Biochemist: The target is a cohesin domain-containing protein from the Microgenomates group: MKKIILLFAFTLLLFHSFTLNQALAKKKIIRRSGSGVVSTGTRLVIKPRLRSDRRALIVNFSNLGVVSSFSYELNYDSNGIPQGVAGTVTPKGEGNTQRELLFGTCSRNVCRYHTGISGMKFVVTSTLKSGLRVRKTFRVRV

The starting minibinder is: MREELARRFPDYEVREVVIRPNGELVVLLQPKRGPPTFIGYEGKEFADAVAAFERMIRAFERAAQ

Predicted complex (target, then binder):
Amino acid sequence: MKKIILLFAFTLLLFHSFTLNQALAKKKIIRRSGSGVVSTGTRLVIKPRLRSDRRALIVNFSNLGVVSSFSYELNYDSNGIPQGVAGTVTPKGEGNTQRELLFGTCSRNVCRYHTGISGMKFVVTSTLKSGLRVRKTFRVRV
Amino acid sequence: MREELARRFPDYEVREVVIRPNGELVVLLQPKRGPPTFIGYEGKEFADAVAAFERMIRAFERAAQ
Repeated sequence: MKKIILLFAFTLLLFHSFTLNQALAKKKIIRRSGSGVVSTGTRLVIKPRLRSDRRALIVNFSNLGVVSSFSYELNYDSNGIPQGVAGTVTPKGEGNTQRELLFGTCSRNVCRYHTGISGMKFVVTSTLKSGLRVRKTFRVRV
Repeated sequence: MREELARRFPDYEVREVVIRPNGELVVLLQPKRGPPTFIGYEGKEFADAVAAFERMIRAFERAAQ
């Protein structure tokens, strides 16, 4: 057997191993970026509820110490017309915070509430201090 | 800030821009044309507001196709 063929065979084996490692890298090793996957039980706590008049979503966020930041987005249709609101929170030592998301707008003490609300979806995306990104979706029946 | 939003989002009217005492920015945009959609943002960083609006606007445009 010629040495050229043997070297080519070794190169193919190393290439196959290398490609398999790259394929594993495509599995979103983000969970391994320094702190690993296993922050189970240490998540941002998110408790959305409808305001008693059903004209706002009140969201309590707690356990803020586990995130570097989080963002949220509320989307719904009002009589078939899409509406949206987003926000970003970067905690500065507080353990909890609350948001009141009106289904409508208020300006100078005049509020105009949307009607015919459907398809309400509330999405929260957290960046944990571990580096893991976590997404939680709530579908709200109004 | 209002002027920068109007420049970045020329198809949208800037309905509200407020900075609360805690430094929180509140922004409301509405399309100049079409149904009365609004998109709002709450947060401390203007760059995050811009990114949120770009994301929401892109999603609305995709849904319209």

Where do they meet?

Structural biologist: The binder's third strand pairs with target G84 to T88, and its second helix lies alongside, reaching target E73 and P82. All structures and outcomes here are computed, with binding judged from predicted complexes rather than measured.

Biochemist: What do the binder changes E42K and R55N do?

Structural biologist: Computed binding goes down sharply, with no reliable pose. Strand residue E42 hydrogen-bonds to target Y72, and helix residue R55 forms a salt bridge with target E73. Removing that charge pair could hurt, as could placing lysine near target R99.

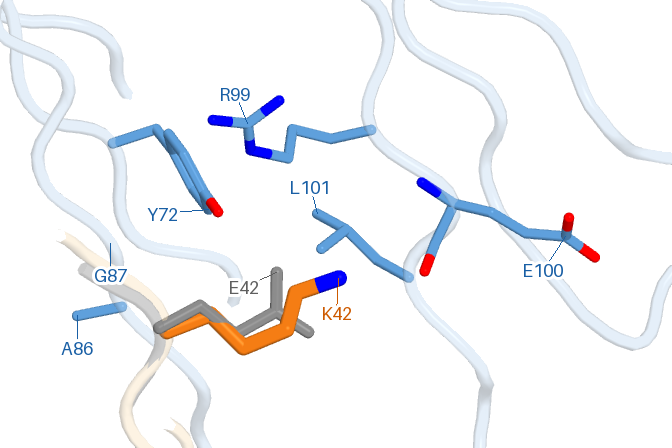
E42K, overlaid on the earlier pose near Y72 and R99, with the old side chain gray, the new orange and target residues blue. Here and below, any dashes link polar atoms that lie close in one sampled model; the discussion ignores those that don't recur across predictions.

Biochemist: And L28F with G43E?

Structural biologist: The variant scores far below the start, and its placement is uncertain. L28, in the second strand, rests on target T105, while G43 grazes target T88. Either larger replacement might crowd the interface.

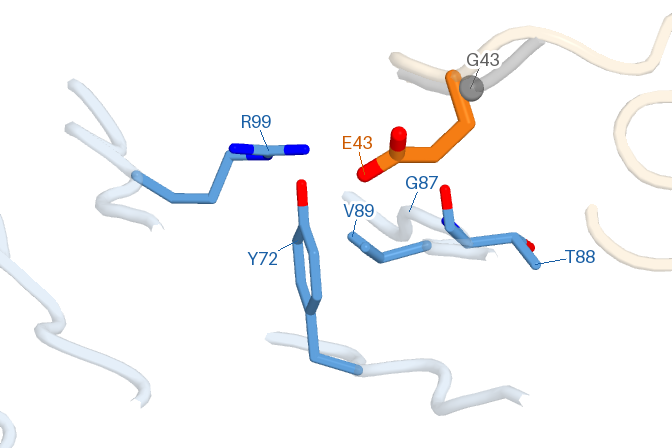
G43E, overlaid on the earlier pose near target T88 and R99.

Biochemist: What about F38N and G43S?

Structural biologist: Much less likely to bind, by the model. In the pairing strand, N38 adds hydrogen bonds to target Q83 and H114 but gives up phenylalanine's packing on target T105. S43 still only brushes the target. Perhaps the new bonds cannot replace a ring, though serine may share the blame.

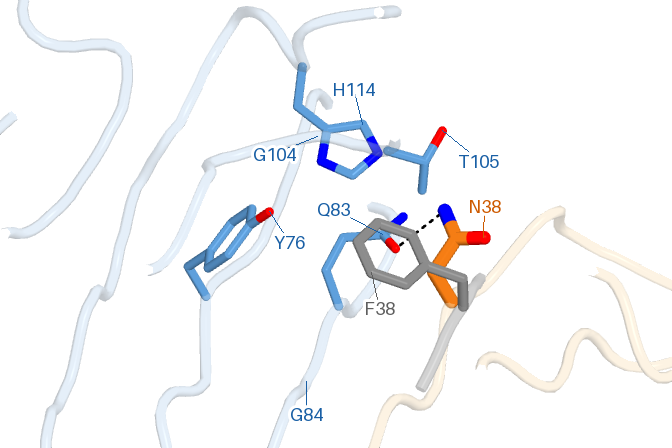
F38N beside target Q83, T105 and H114.

Biochemist: T37F with G40I?

Structural biologist: That comes out far behind in the prediction. Loop residue 37 trades its hydrogen bond to the target P82 backbone for packing on target I81. I40 keeps the strand pairing and touches target V85, but binder L28 and P36 each lose a contact. The extra bulk may unsettle the fit.

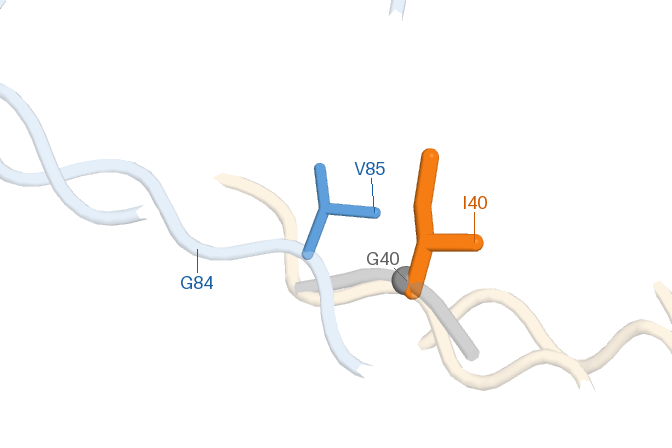
G40I beside target G84 and V85.

Biochemist: How do Y41L and E42S fare?

Structural biologist: Computed binding drops steeply, leaving no trustworthy pose. Both sit in the pairing strand, where Y41 lies across target A86, G87 and T88. Leucine may cover that flat stretch less well than a ring.

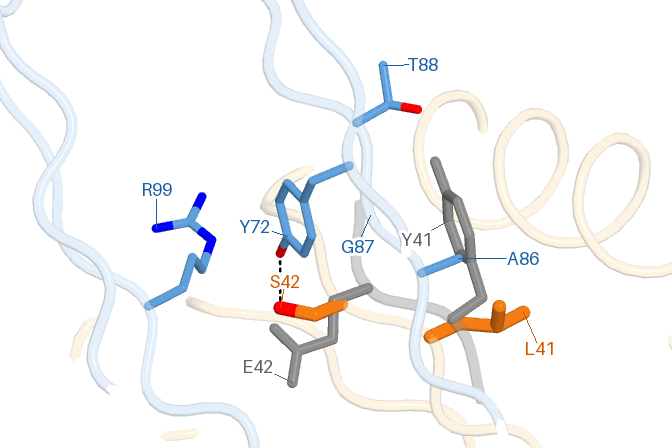
Y41L and E42S near target A86, G87 and T88.

Biochemist: E16D and M56L?

Structural biologist: This scores far below the start. Position 16, in the first strand, is marginal to the interface either way. Helix residue M56 spans target E73, G84, V85 and A86, whereas leucine touches only E73, suggesting that methionine's flexible reach matters.

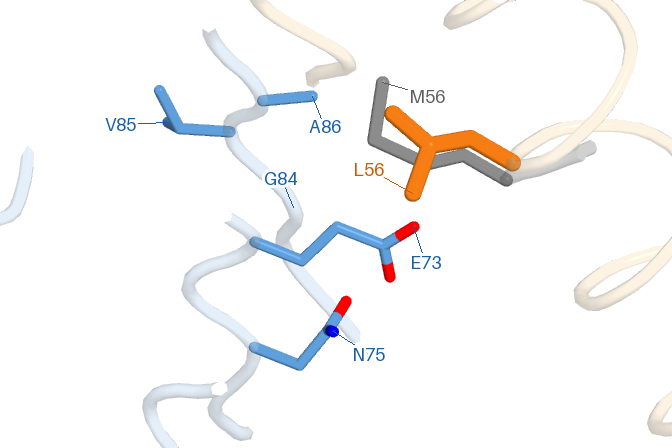
M56L beside target E73, G84, V85 and A86.

Biochemist: What happens with Y41F and D48G?

Structural biologist: Computed binding goes down. F41 keeps the ring packing but lacks the hydroxyl that bonds to target T88. Glycine removes D48's contact with that same threonine and may loosen the second helix.

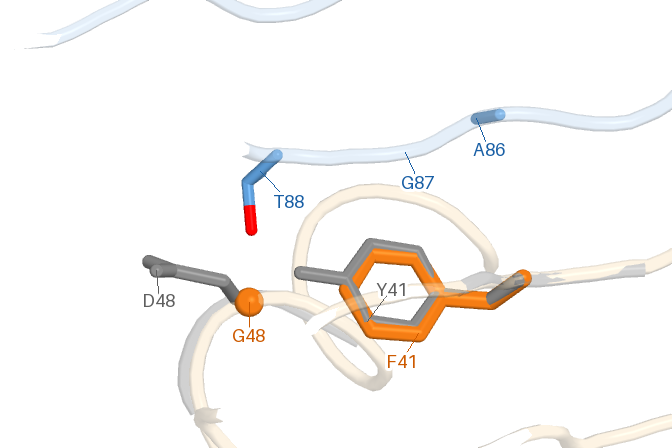
Y41F and D48G near target A86, G87 and T88.

Biochemist: E24W with T37M?

Structural biologist: The pair comes out behind in the prediction. In the second strand, W24 exchanges a salt bridge with target R99 for packing on R99 and V89. M37 touches target P82 but cannot keep the hydrogen bond. Greasy contacts seem a poor substitute for these polar ones.

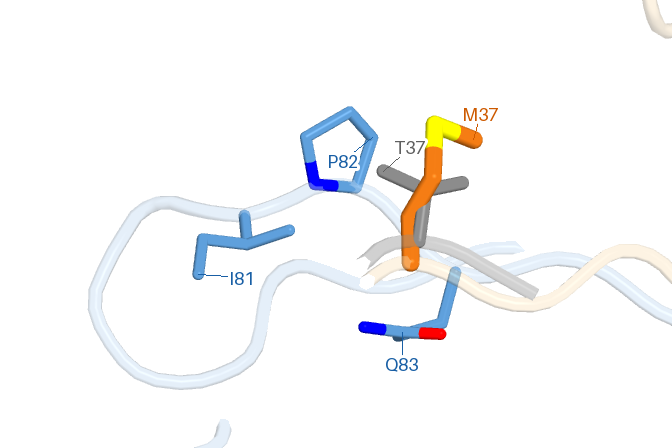
T37M beside target I81, P82 and Q83.

Biochemist: And N22D with T37S?

Structural biologist: Less likely to bind, by the model. Loop position 22 has no lasting target contact in either form. S37 keeps a hydroxyl yet loses the bond to target P82, the pose moves, and binder L28 and P36 lose contacts. Threonine's methyl may help orient the loop.

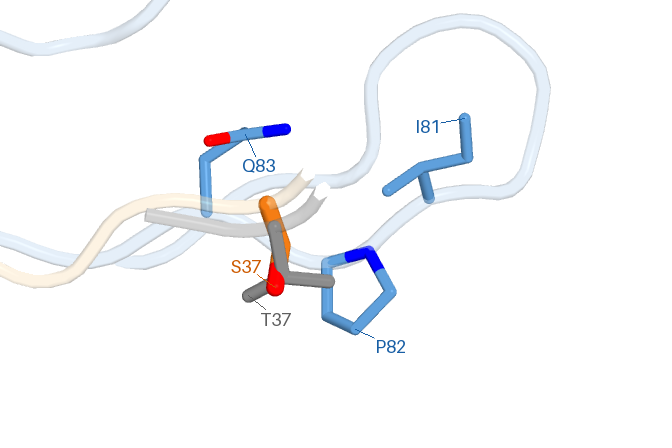
T37S near target I81, P82 and Q83, with the old binder overlaid on the new pose.

Biochemist: P35T and E42D?

Structural biologist: Computed binding falls a long way. T35 still rests on target I81, and the shorter D42 keeps its backbone pairing but misses target Y72. Losing proline could relax the loop, though the contacts leave so large a drop unexplained.

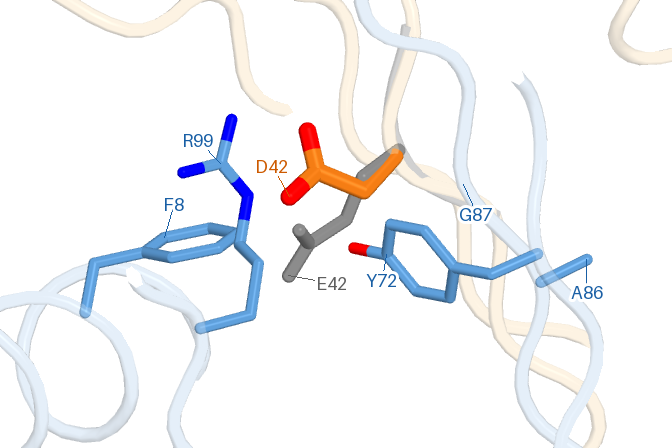
E42D near target Y72 and R99, with the old binder overlaid on the new pose.

Biochemist: What of D48H with M56E?

Structural biologist: It scores far below the start, without a dependable pose. Both are helix positions facing the target. Glutamate would replace methionine's nonpolar packing with a negative charge beside target E73, plausibly a repulsion, and histidine may fit poorly against target T88.

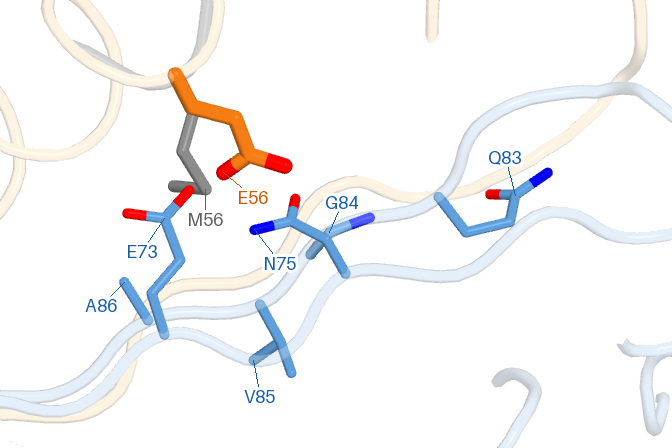
M56E, overlaid on the earlier pose near target E73 and V85.

Biochemist: D11G with Y41F?

Structural biologist: Computed binding goes up, making this the best design so far, and both changes carry forward. Loop position 11 stays off the target. F41 keeps the ring packing, and binder D48 now hydrogen-bonds to target T88 in tyrosine's place. That handover may explain why Y41F fares differently alongside D48G, although G11 could also contribute.

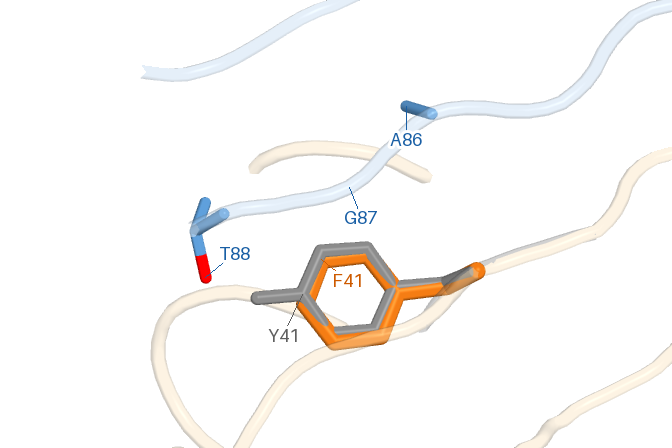
Y41F against target A86, G87 and T88.

Biochemist: On that background, L28I and E45R?

Structural biologist: The variant scores below the best design so far. I28 loses leucine's contact with target T105, and loop position 45 makes no stable contact before or after. The cause is unclear from these contacts.

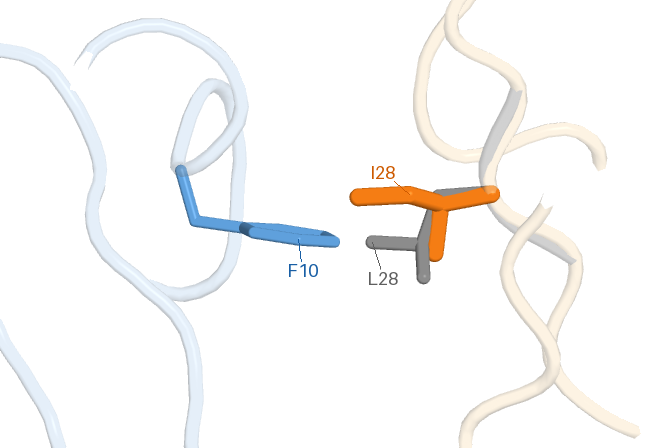
L28I near target F10, with the old binder overlaid on the new pose.

Biochemist: T37N and D48E?

Structural biologist: Far behind in the prediction. N37 keeps the bond to target P82 and touches target I81, but its neighbor P36 loses its hold on target I81 and Q83. The longer E48 still touches target T88 without hydrogen-bonding to it. Both positions appear sensitive to geometry.

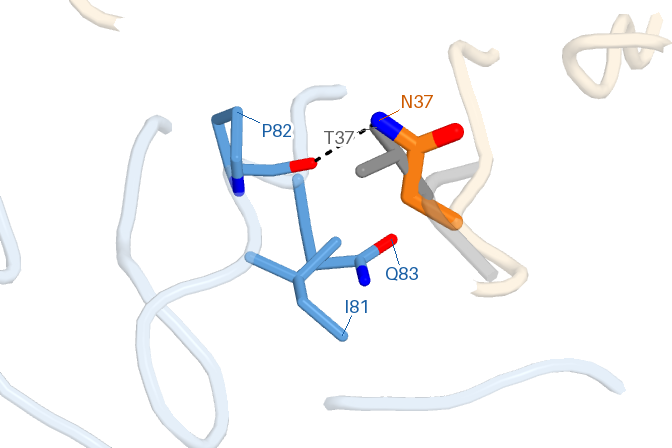
T37N near target I81, P82 and Q83, with the old binder overlaid on the new pose.

Biochemist: L28T with E42N?

Structural biologist: Computed binding is essentially unchanged, so neither is kept. T28 leaves target T105, N42 loses the bond to target Y72 while staying backbone-paired, and binder M56 slips off target V85. Those contacts therefore look dispensable here.

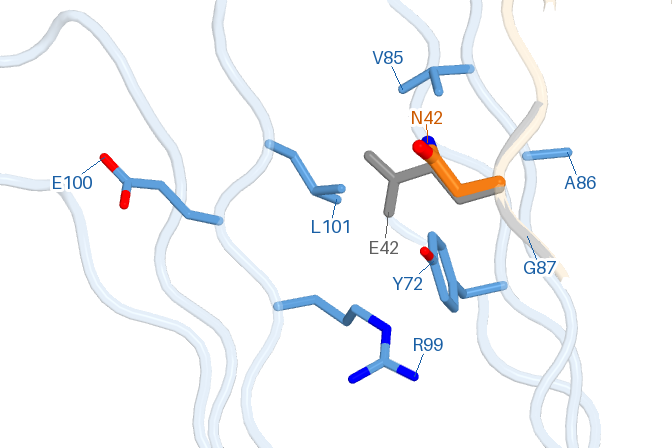
E42N near target Y72, A86 and R99.

Biochemist: And L28E with E42G?

Structural biologist: Much less likely to bind, by the model. Target T105 and Y72 again lose these partners, but now binder P36 also leaves target I81, and D48 loses its bond to target T88. Glycine may make the pairing strand too flexible, or the charge at 28 may be unwelcome.

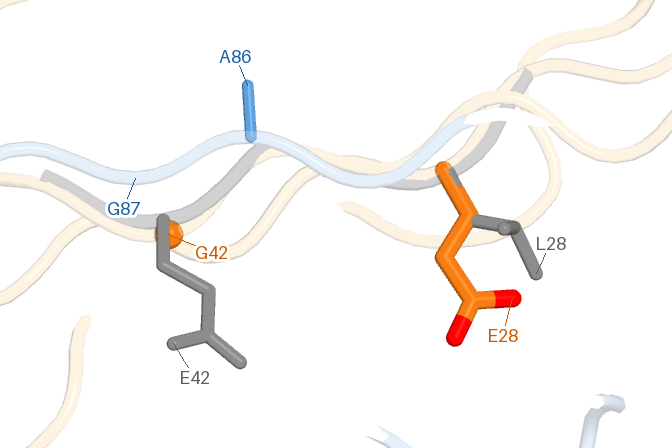
L28E and E42G, with target A86 and G87 drawn and the old binder overlaid on the new pose.

Biochemist: What about F38H and F60V?

Structural biologist: They come out ahead in the prediction, and both are kept. H38 retains the backbone bonds and the packing on target T105 while adding a hydrogen bond to target H114. Unlike asparagine, histidine is both a ring and polar, which may explain the gain. In the helix, V60 loses phenylalanine's contacts with target P82 and Q83.

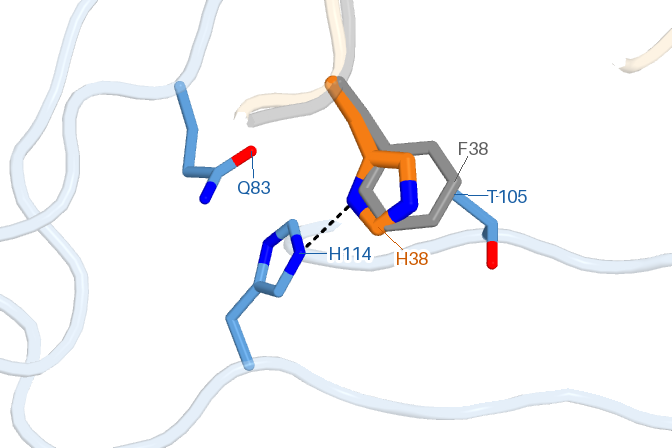
F38H beside target Q83, T105 and H114.

Biochemist: P31R with V60F?

Structural biologist: This scores above the best design so far and replaces it. R31, in the second strand, stays clear of the target, as proline does. The restored F60 packs on target P82. Binder M56 regains target G84 but leaves A86, T37 packs less on target P82, and E42 loses target Y72. The returning ring plausibly helps, but its effect is not separated from R31's.

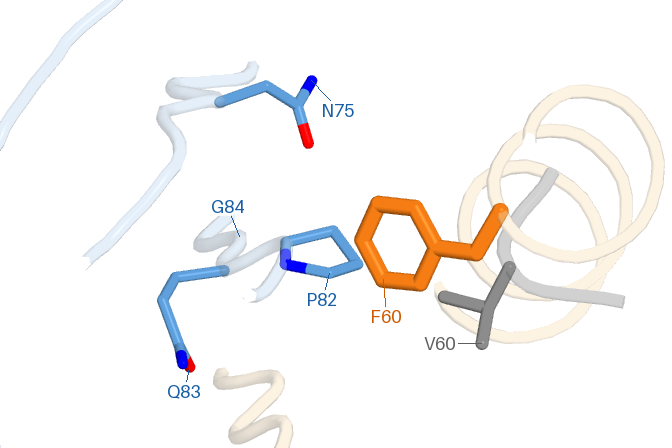
V60F beside target P82, Q83 and G84.

Biochemist: Which design is best overall?

Structural biologist: That one, carrying D11G, P31R, F38H and Y41F. Its computed binding is far above the start's, with a confidently predicted interface: MREELARRFPGYEVREVVIRPNGELVVLLQRKRGPPTHIGFEGKEFADAVAAFERMIRAFERAAQ

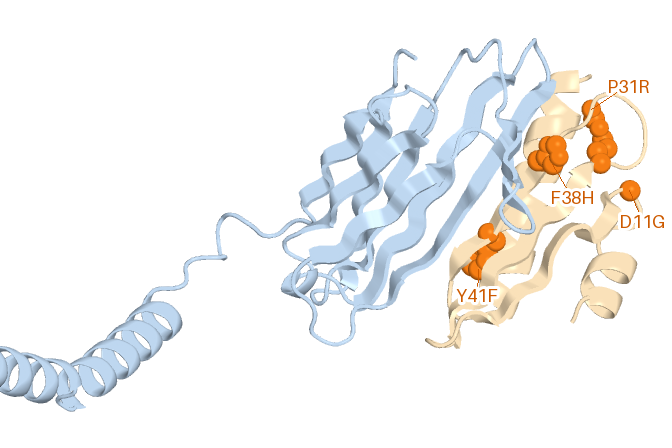
The final complex, with the target pale blue, the binder pale orange and side chains that differ from the start as orange spheres.

Biochemist: So what does this target want from a binder?

Structural biologist: The predictions favor a strand paired with target G84 to T88, with a polar ring at binder position 38 for target T105 and H114, glycine at 40 and an aromatic ring at 41. The loop before it does best with P35, P36 and T37 along target I81 to Q83. From the helix, they favor a short D48 bonded to target T88, flexible M56 against the target strand and probably F60 on target P82. The final model also pairs binder R55 with target E73, and binder E24 and E42 with target R99, though 42 can tolerate asparagine.

Because changes come in pairs, individual blame is tentative. Still, the predictions argue against losing either strand ring, replacing T37, D48 or M56, adding bulk at 40 or 43, and placing like charges beside target E73 or R99.